Minibinder recognition of a HEPN domain from Faecalicoccus pleomorphus

A loop tryptophan is the landmark of this site on the Cthe-2314-like HEPN domain-containing protein of Faecalicoccus pleomorphus. Nearby lie strands bearing aromatic side chains and a helix rich in polar and charged ones. The binder is an 80-residue helical minibinder, and each trial makes one mutation in the running best, initially the starting design. All structures and binding changes here come from computation, with none measured in the laboratory.

Target sequence: MNICVPYDKEYTDLLGLAVYSFEYYEGMIVDVISYYEPDFRTEYYRRKAMASSKLADKFETCKKYDQLEKYIEDFSSLVDRRNQLFHAHPVTHDGNQILNYQVNTDWEVCDFLWTKDELQSFLLTINRNIMSLSEFKSKLMK

Starting binder: SEVREARREVREGLDALKSLRGYLATKDVDSDELREIRDAYDEIKEMKRSSRTVEEFEEAYEKLIPALKVALALVKRYQQ

Predicted starting complex, target first:
Amino acid sequence: MNICVPYDKEYTDLLGLAVYSFEYYEGMIVDVISYYEPDFRTEYYRRKAMASSKLADKFETCKKYDQLEKYIEDFSSLVDRRNQLFHAHPVTHDGNQILNYQVNTDWEVCDFLWTKDELQSFLLTINRNIMSLSEFKSKLMK
Amino acid sequence: SEVREARREVREGLDALKSLRGYLATKDVDSDELREIRDAYDEIKEMKRSSRTVEEFEEAYEKLIPALKVALALVKRYQQ
């Protein structure tokens, strides 16, 4: 298959892992919440299929369960970073095709270049959060 | 209108603060510093939700400025 846009395979493989790993993590959060809210999974799939702007609010209401608050906060923090990746645009940086997300304030512009190192940092954080959540989930099964 | 524009400025500032917070969540930032940014975001978001007048939105924006400056300073530490 011919790919008609410039790309670096190592970078796009890492990008694919980051996106996939985040979605896997989101699924684990849904699984854990479903122990407390049995109908949550059905609502989640419906709202996700609609690309509902209310989905974040649904996760936030589940902070009412004290044992879930930490895990939902950790997840919510990474949602913001995931959105930066999704809304980023391609740039050429030091001869490499990578993504950039620009944050503008009234007095300066901040470029968040999604380098291989930044993608790896994001993956590391996701992995740590998955391991912490997995340990909690195993306790729920006891 | 003046109200819509004031609301938009708060919304855009909150979006910027949210993005800076998201970046910092993947860094080895002191937990108290990150919590301070999270608390500021939550407070200002609530101010925006309850605001109706230009003056109320301007008050929210005035609180947003120091929060953004703190968050930007933290981000620059990690971006080199």

Trial 1. R38Y alters a residue in the binder's second helix that packs against the target's E73 and forms a salt bridge with it. The mutation is predicted to be tolerated. The tyrosine only grazes the target's S77, so the salt bridge appears dispensable. The starting design remains the running best.

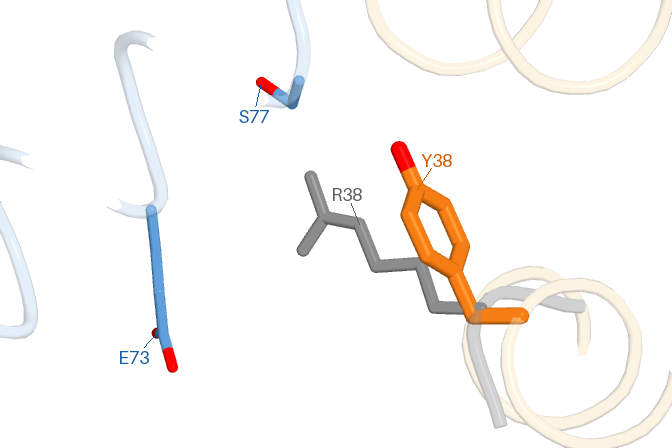
R38Y near target E73 and S77, with the old side chain gray, the new one orange and target residues blue. Here and below, any dashes link polar atoms that lie close in one sampled model; only those that persist from model to model count as bonds in the text.

Trial 2. Y23M replaces a first-helix ring that rests on the target's R81 and F112. Predicted binding is unchanged, and the tyrosine stays. Methionine keeps the F112 contact and exchanges R81 for the target's Q84 and Y101, suggesting that a flexible nonpolar chain can stand in for the ring.

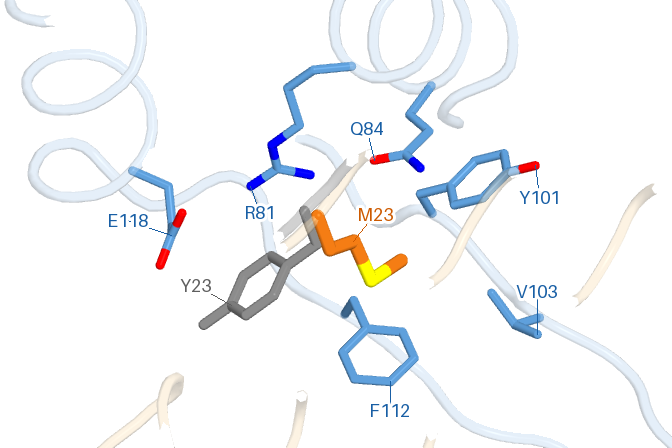
Y23M with target R81, Q84, Y101 and F112.

Trial 3. T26Y enlarges a first-helix residue that touches the target's R81 and F122 and hydrogen-bonds through its backbone to S121. The substitution is predicted to be neutral and is not kept. Tyrosine adds packing on the target's L78 and a hydrogen bond to the F122 backbone. There seems to be room for a ring here, but no reward for it.

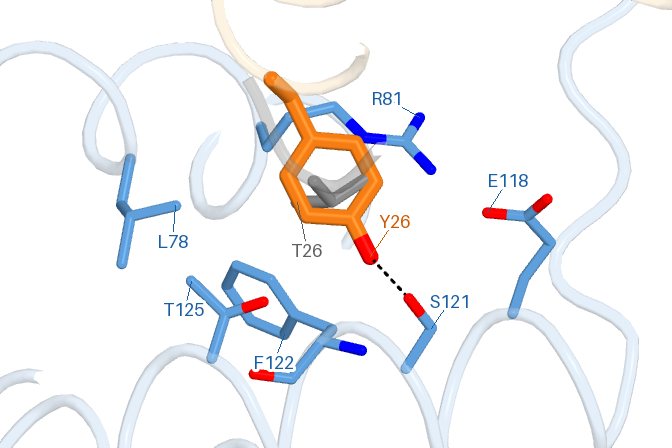
T26Y with target L78, R81, S121 and F122.

Trial 4. In the third helix, Y61R replaces a hydrogen-bond partner of the target's D106. Predicted binding holds level, so the tyrosine remains. Arginine makes a salt bridge to the same aspartate, and the two polar interactions are apparently interchangeable.

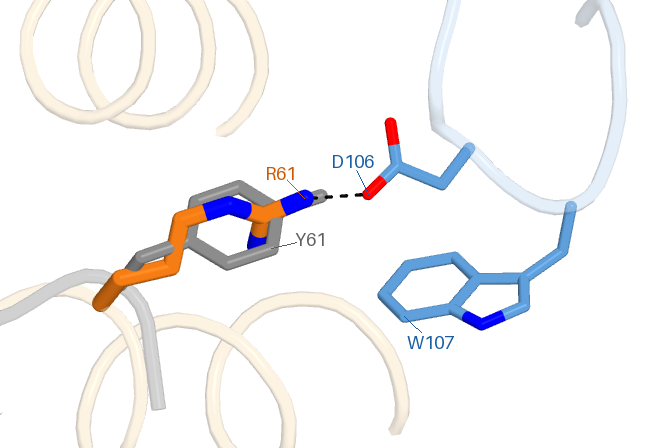
Y61R beside target D106 and W107.

Trial 5. K18E reverses the charge of a first-helix lysine that lies against the target's D80 in a salt bridge. The mutation is predicted to impair binding and is dropped. Glutamate still touches D80, so the likely cause is electrostatic: two carboxylates now meet where opposite charges were paired.

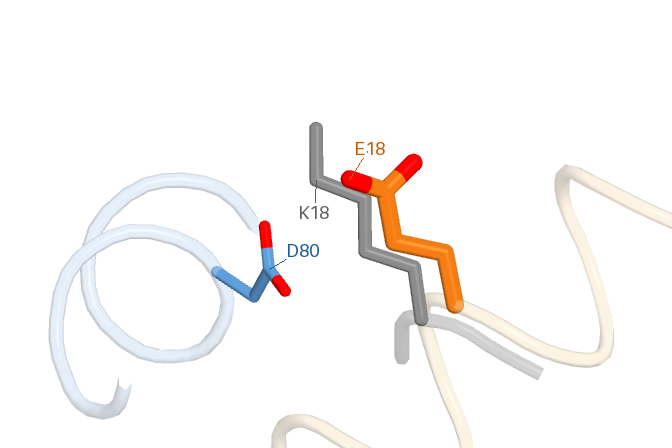
K18E facing target D80.

Trial 6. Q79K changes a residue near the binder's C-terminus that hydrogen-bonds to the backbone of the target's D111 and rests on F112. It is predicted to be tolerated, without displacing the running best. Lysine preserves both interactions, as befits another long side chain ending in a hydrogen-bond donor.

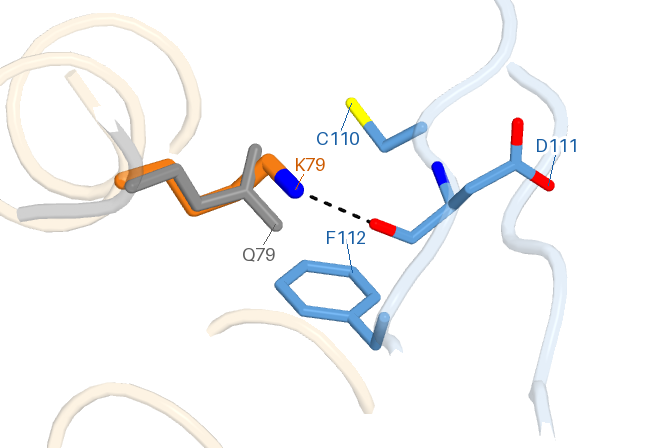
Q79K with target C110, D111 and F112.

Trial 7. L72E puts an acid in place of a third-helix leucine that packs on the target's W107 and E108. Predicted binding is reduced, and leucine is retained. Glutamate hydrogen-bonds to the target's T105 and W107, but gives up packing on the tryptophan and brings negative charge close to E108. The new bonds probably cannot repay those costs.

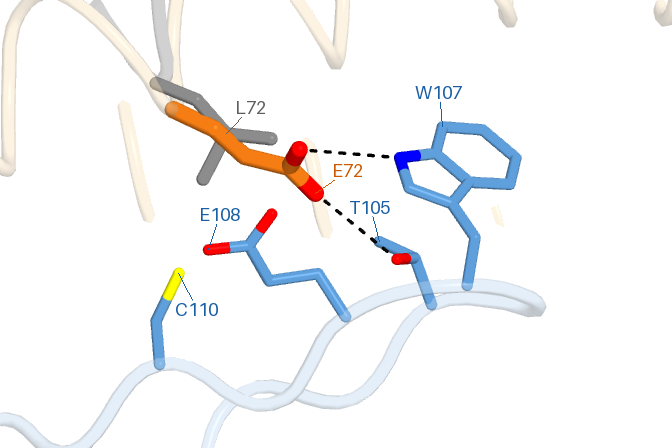
L72E among target T105, W107 and E108.

Trial 8. S19D alters a first-helix serine whose backbone hydrogen-bonds to the target's Q84. The mutation is predicted to be advantageous and enters the running best. Aspartate keeps that bond, adds side-chain bonds to the target's Q84 and Y101, and packs against both and V103. The binder's L20 also reaches V103. The gain plausibly comes from engaging polar groups that serine leaves unused.

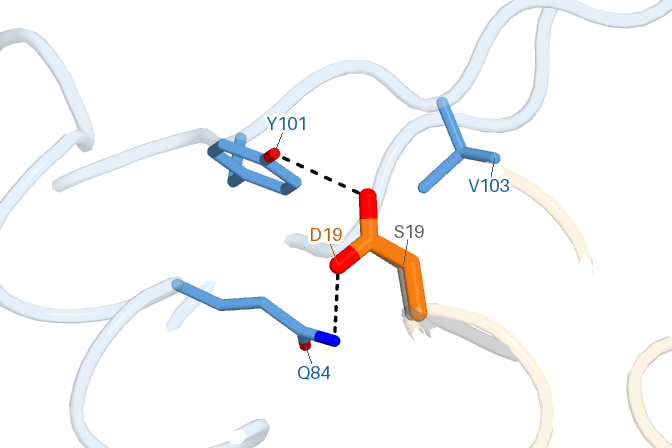
S19D with target Q84, Y101 and V103.

Trial 9. Y23D returns to the tyrosine lying on the target's R81 and F112. This is predicted to be severely damaging and is discarded. The variant has no reliably modelled binding arrangement, so its contacts are unknown. Since methionine is tolerated, the position probably needs nonpolar bulk, which a short, charged side chain cannot supply.

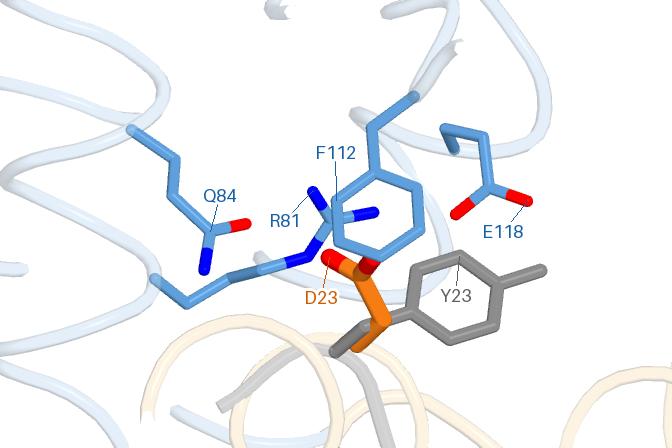
Y23D superimposed on the earlier design's pose, with target R81, Q84, F112 and E118.

Trial 10. D19I substitutes a branched hydrocarbon for the aspartate bonded to the target's Q84 and Y101. Predicted binding is reduced, so aspartate stays. Isoleucine still packs on the target's Q84, Y101 and V103, but the position's hydrogen bonds disappear, as does the salt bridge from binder K18 to target D80. Packing alone seems insufficient here.

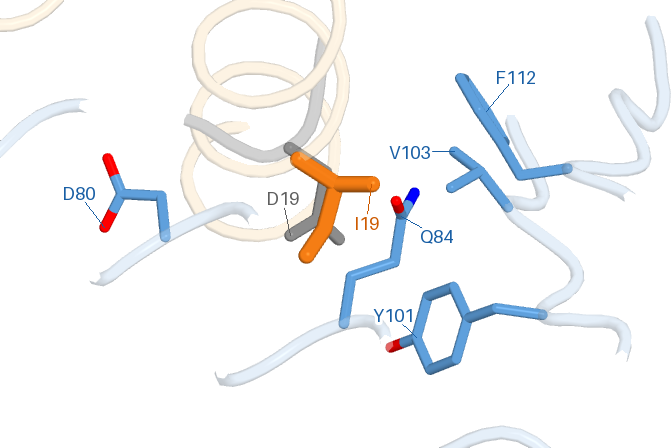
D19I with target D80, Q84, Y101 and V103.

Trial 11. R21N shortens and neutralizes a first-helix arginine that forms a salt bridge with the target's D80. The mutation is predicted to impair binding greatly and is not adopted. No dependable model of the complex emerges. Asparagine has neither the reach nor the charge of arginine, which suggests that this ion pair helps to seat the helix.

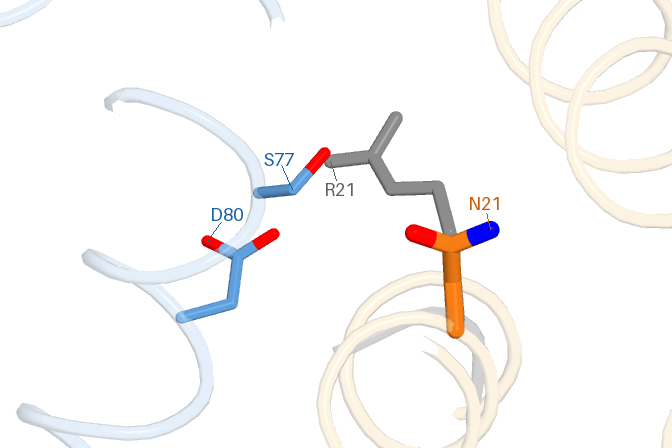
R21N superimposed on the earlier design's pose, with target S77 and D80.

Trial 12. G22D adds a side chain where the binder's first helix just brushes the target's S77, D80, R81 and Q84. Predicted binding falls sharply, and glycine is kept. The variant cannot be placed on the target with confidence. Glycine probably lets the two helices approach closely, whereas aspartate would crowd the gap and bring another acid near D80.

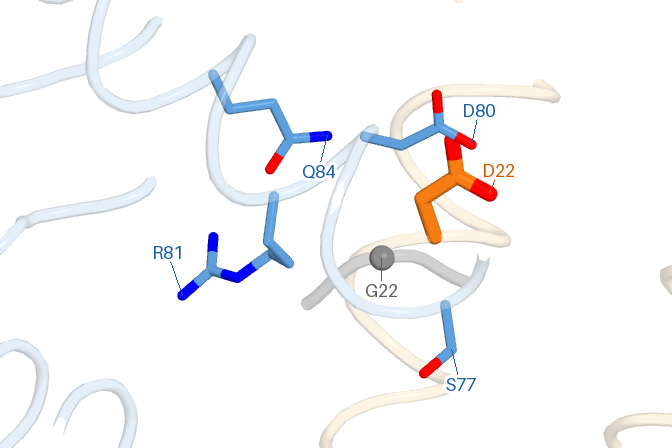
G22D with target S77, D80, R81 and Q84.

Trial 13. D19Q lengthens and neutralizes the residue that hydrogen-bonds to the target's Q84 and Y101 and touches V103. Predicted binding is improved, giving a new running best. Glutamine retains backbone and side-chain bonds to Q84 and packs on Y101 and V103, although the bond to Y101 is lost. The advantage may lie in holding Q84 without placing a negative charge near the target's D80.

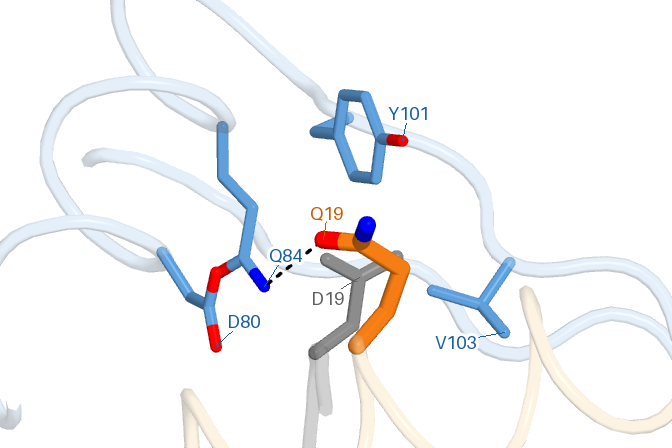
D19Q with target D80, Q84, Y101 and V103.

Trial 14. A16M enlarges a first-helix alanine in light contact with the target's V103, N104 and T105. The change is predicted to be highly damaging and is rejected. Methionine packs on all three, while the binder's L20 loses contact with V103. The larger side chain may wedge the helix out of its preferred position.

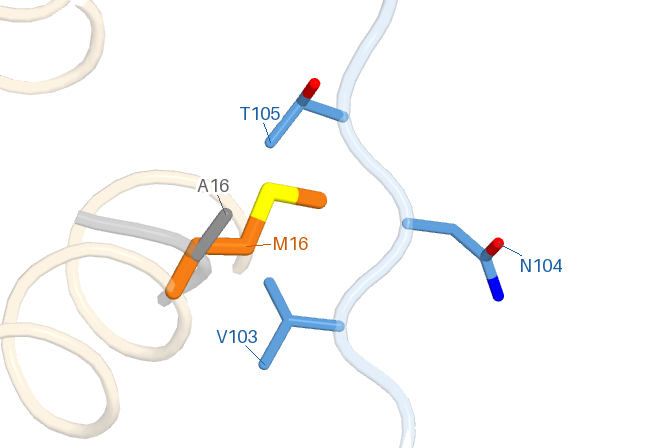
A16M against target V103, N104 and T105.

Trial 15. Q19R introduces a positive charge in place of the glutamine that bonds to the target's Q84 and rests on Y101 and V103. It is predicted to impair binding, and glutamine remains. Arginine bonds to Y101 and forms a salt bridge with the target's D80, but lacks the side-chain bond to Q84. The binder's R21 meanwhile switches from D80 to the target's E73, so the new ion pair may displace a more useful one.

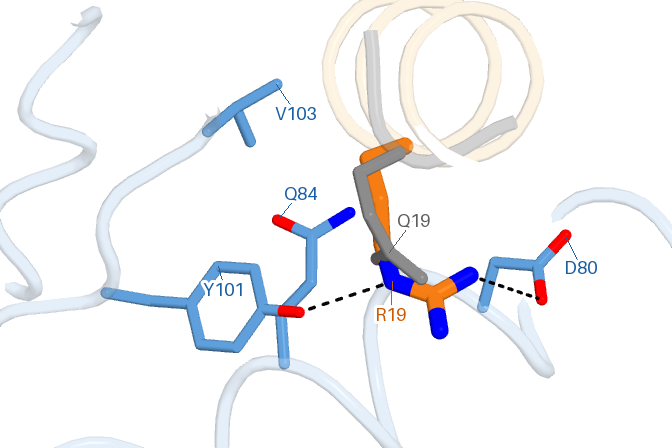
Q19R with target D80, Q84, Y101 and V103.

Trial 16. Q79N removes a methylene from the glutamine bonded to the backbone of the target's D111. The mutation is predicted to improve binding and is carried forward. Asparagine keeps the bond, and both it and the binder's V75 pack on the target's F112, contacts that the preceding running best lacks. A shorter donor than glutamine or lysine may draw this end of the binder closer.

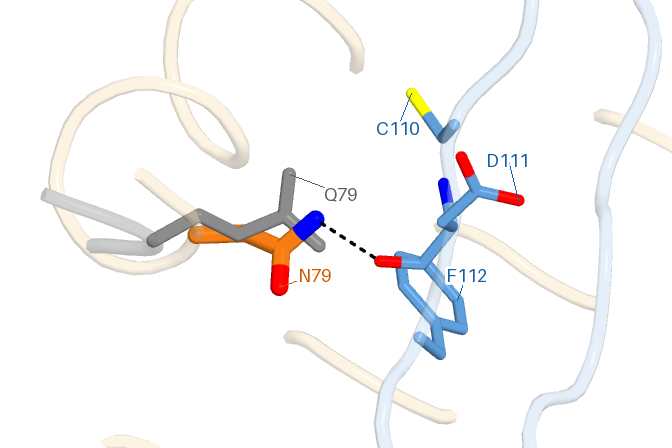
Q79N with target C110, D111 and F112.

Trial 17. I65A trims a third-helix isoleucine that packs on the target's W107. The mutation is predicted to be advantageous and joins the running best. Alanine still touches the tryptophan. A smaller neighbor may let the ring settle more comfortably, but the contacts do not explain the gain.

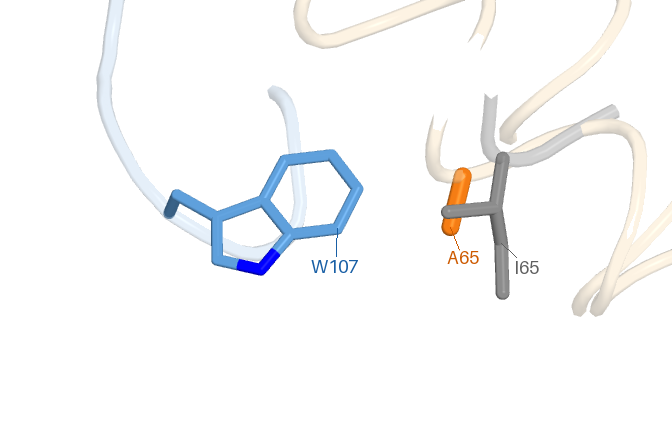
I65A beside target W107.

The best design overall differs from the start by S19Q, I65A and Q79N. Its predicted binding is greatly improved, and its interface is modelled with confidence.

Final binder: SEVREARREVREGLDALKQLRGYLATKDVDSDELREIRDAYDEIKEMKRSSRTVEEFEEAYEKLAPALKVALALVKRYNQ

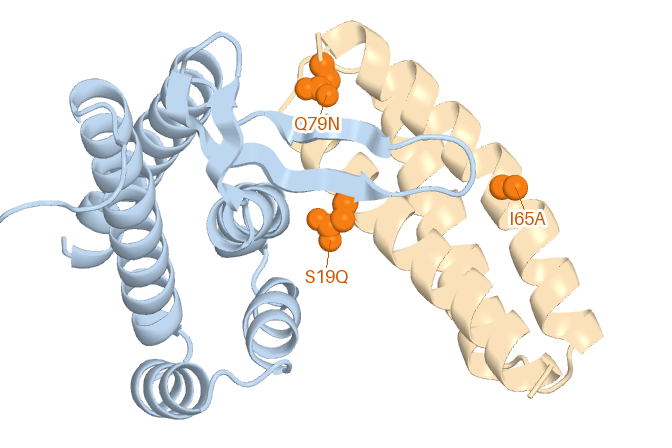
The final complex, with the target pale blue, the binder pale orange and side chains that differ from the start as orange spheres.

Along the binder's first helix, the predictions favor positive residues at 18 and 21 facing the target's D80, and small ones at the close approaches, alanine at 16 and glycine at 22. Position 19 does best with glutamine, a neutral side chain that hydrogen-bonds to the target's Q84 while lying on Y101 and V103. Position 23 needs nonpolar bulk, tyrosine or methionine, against the target's F112.

Along the third helix and tail, they favor alanine over isoleucine at 65 beside the target's W107, leucine at 72 near E108, and asparagine at 79 bonded to the D111 backbone. Binder positions 26, 38 and 61 each accept the alternative tried. The changes to avoid, on these predictions, are acids at 18, 22, 23 and 72, loss of the arginine at 21, bulk at 16, and isoleucine or arginine at 19.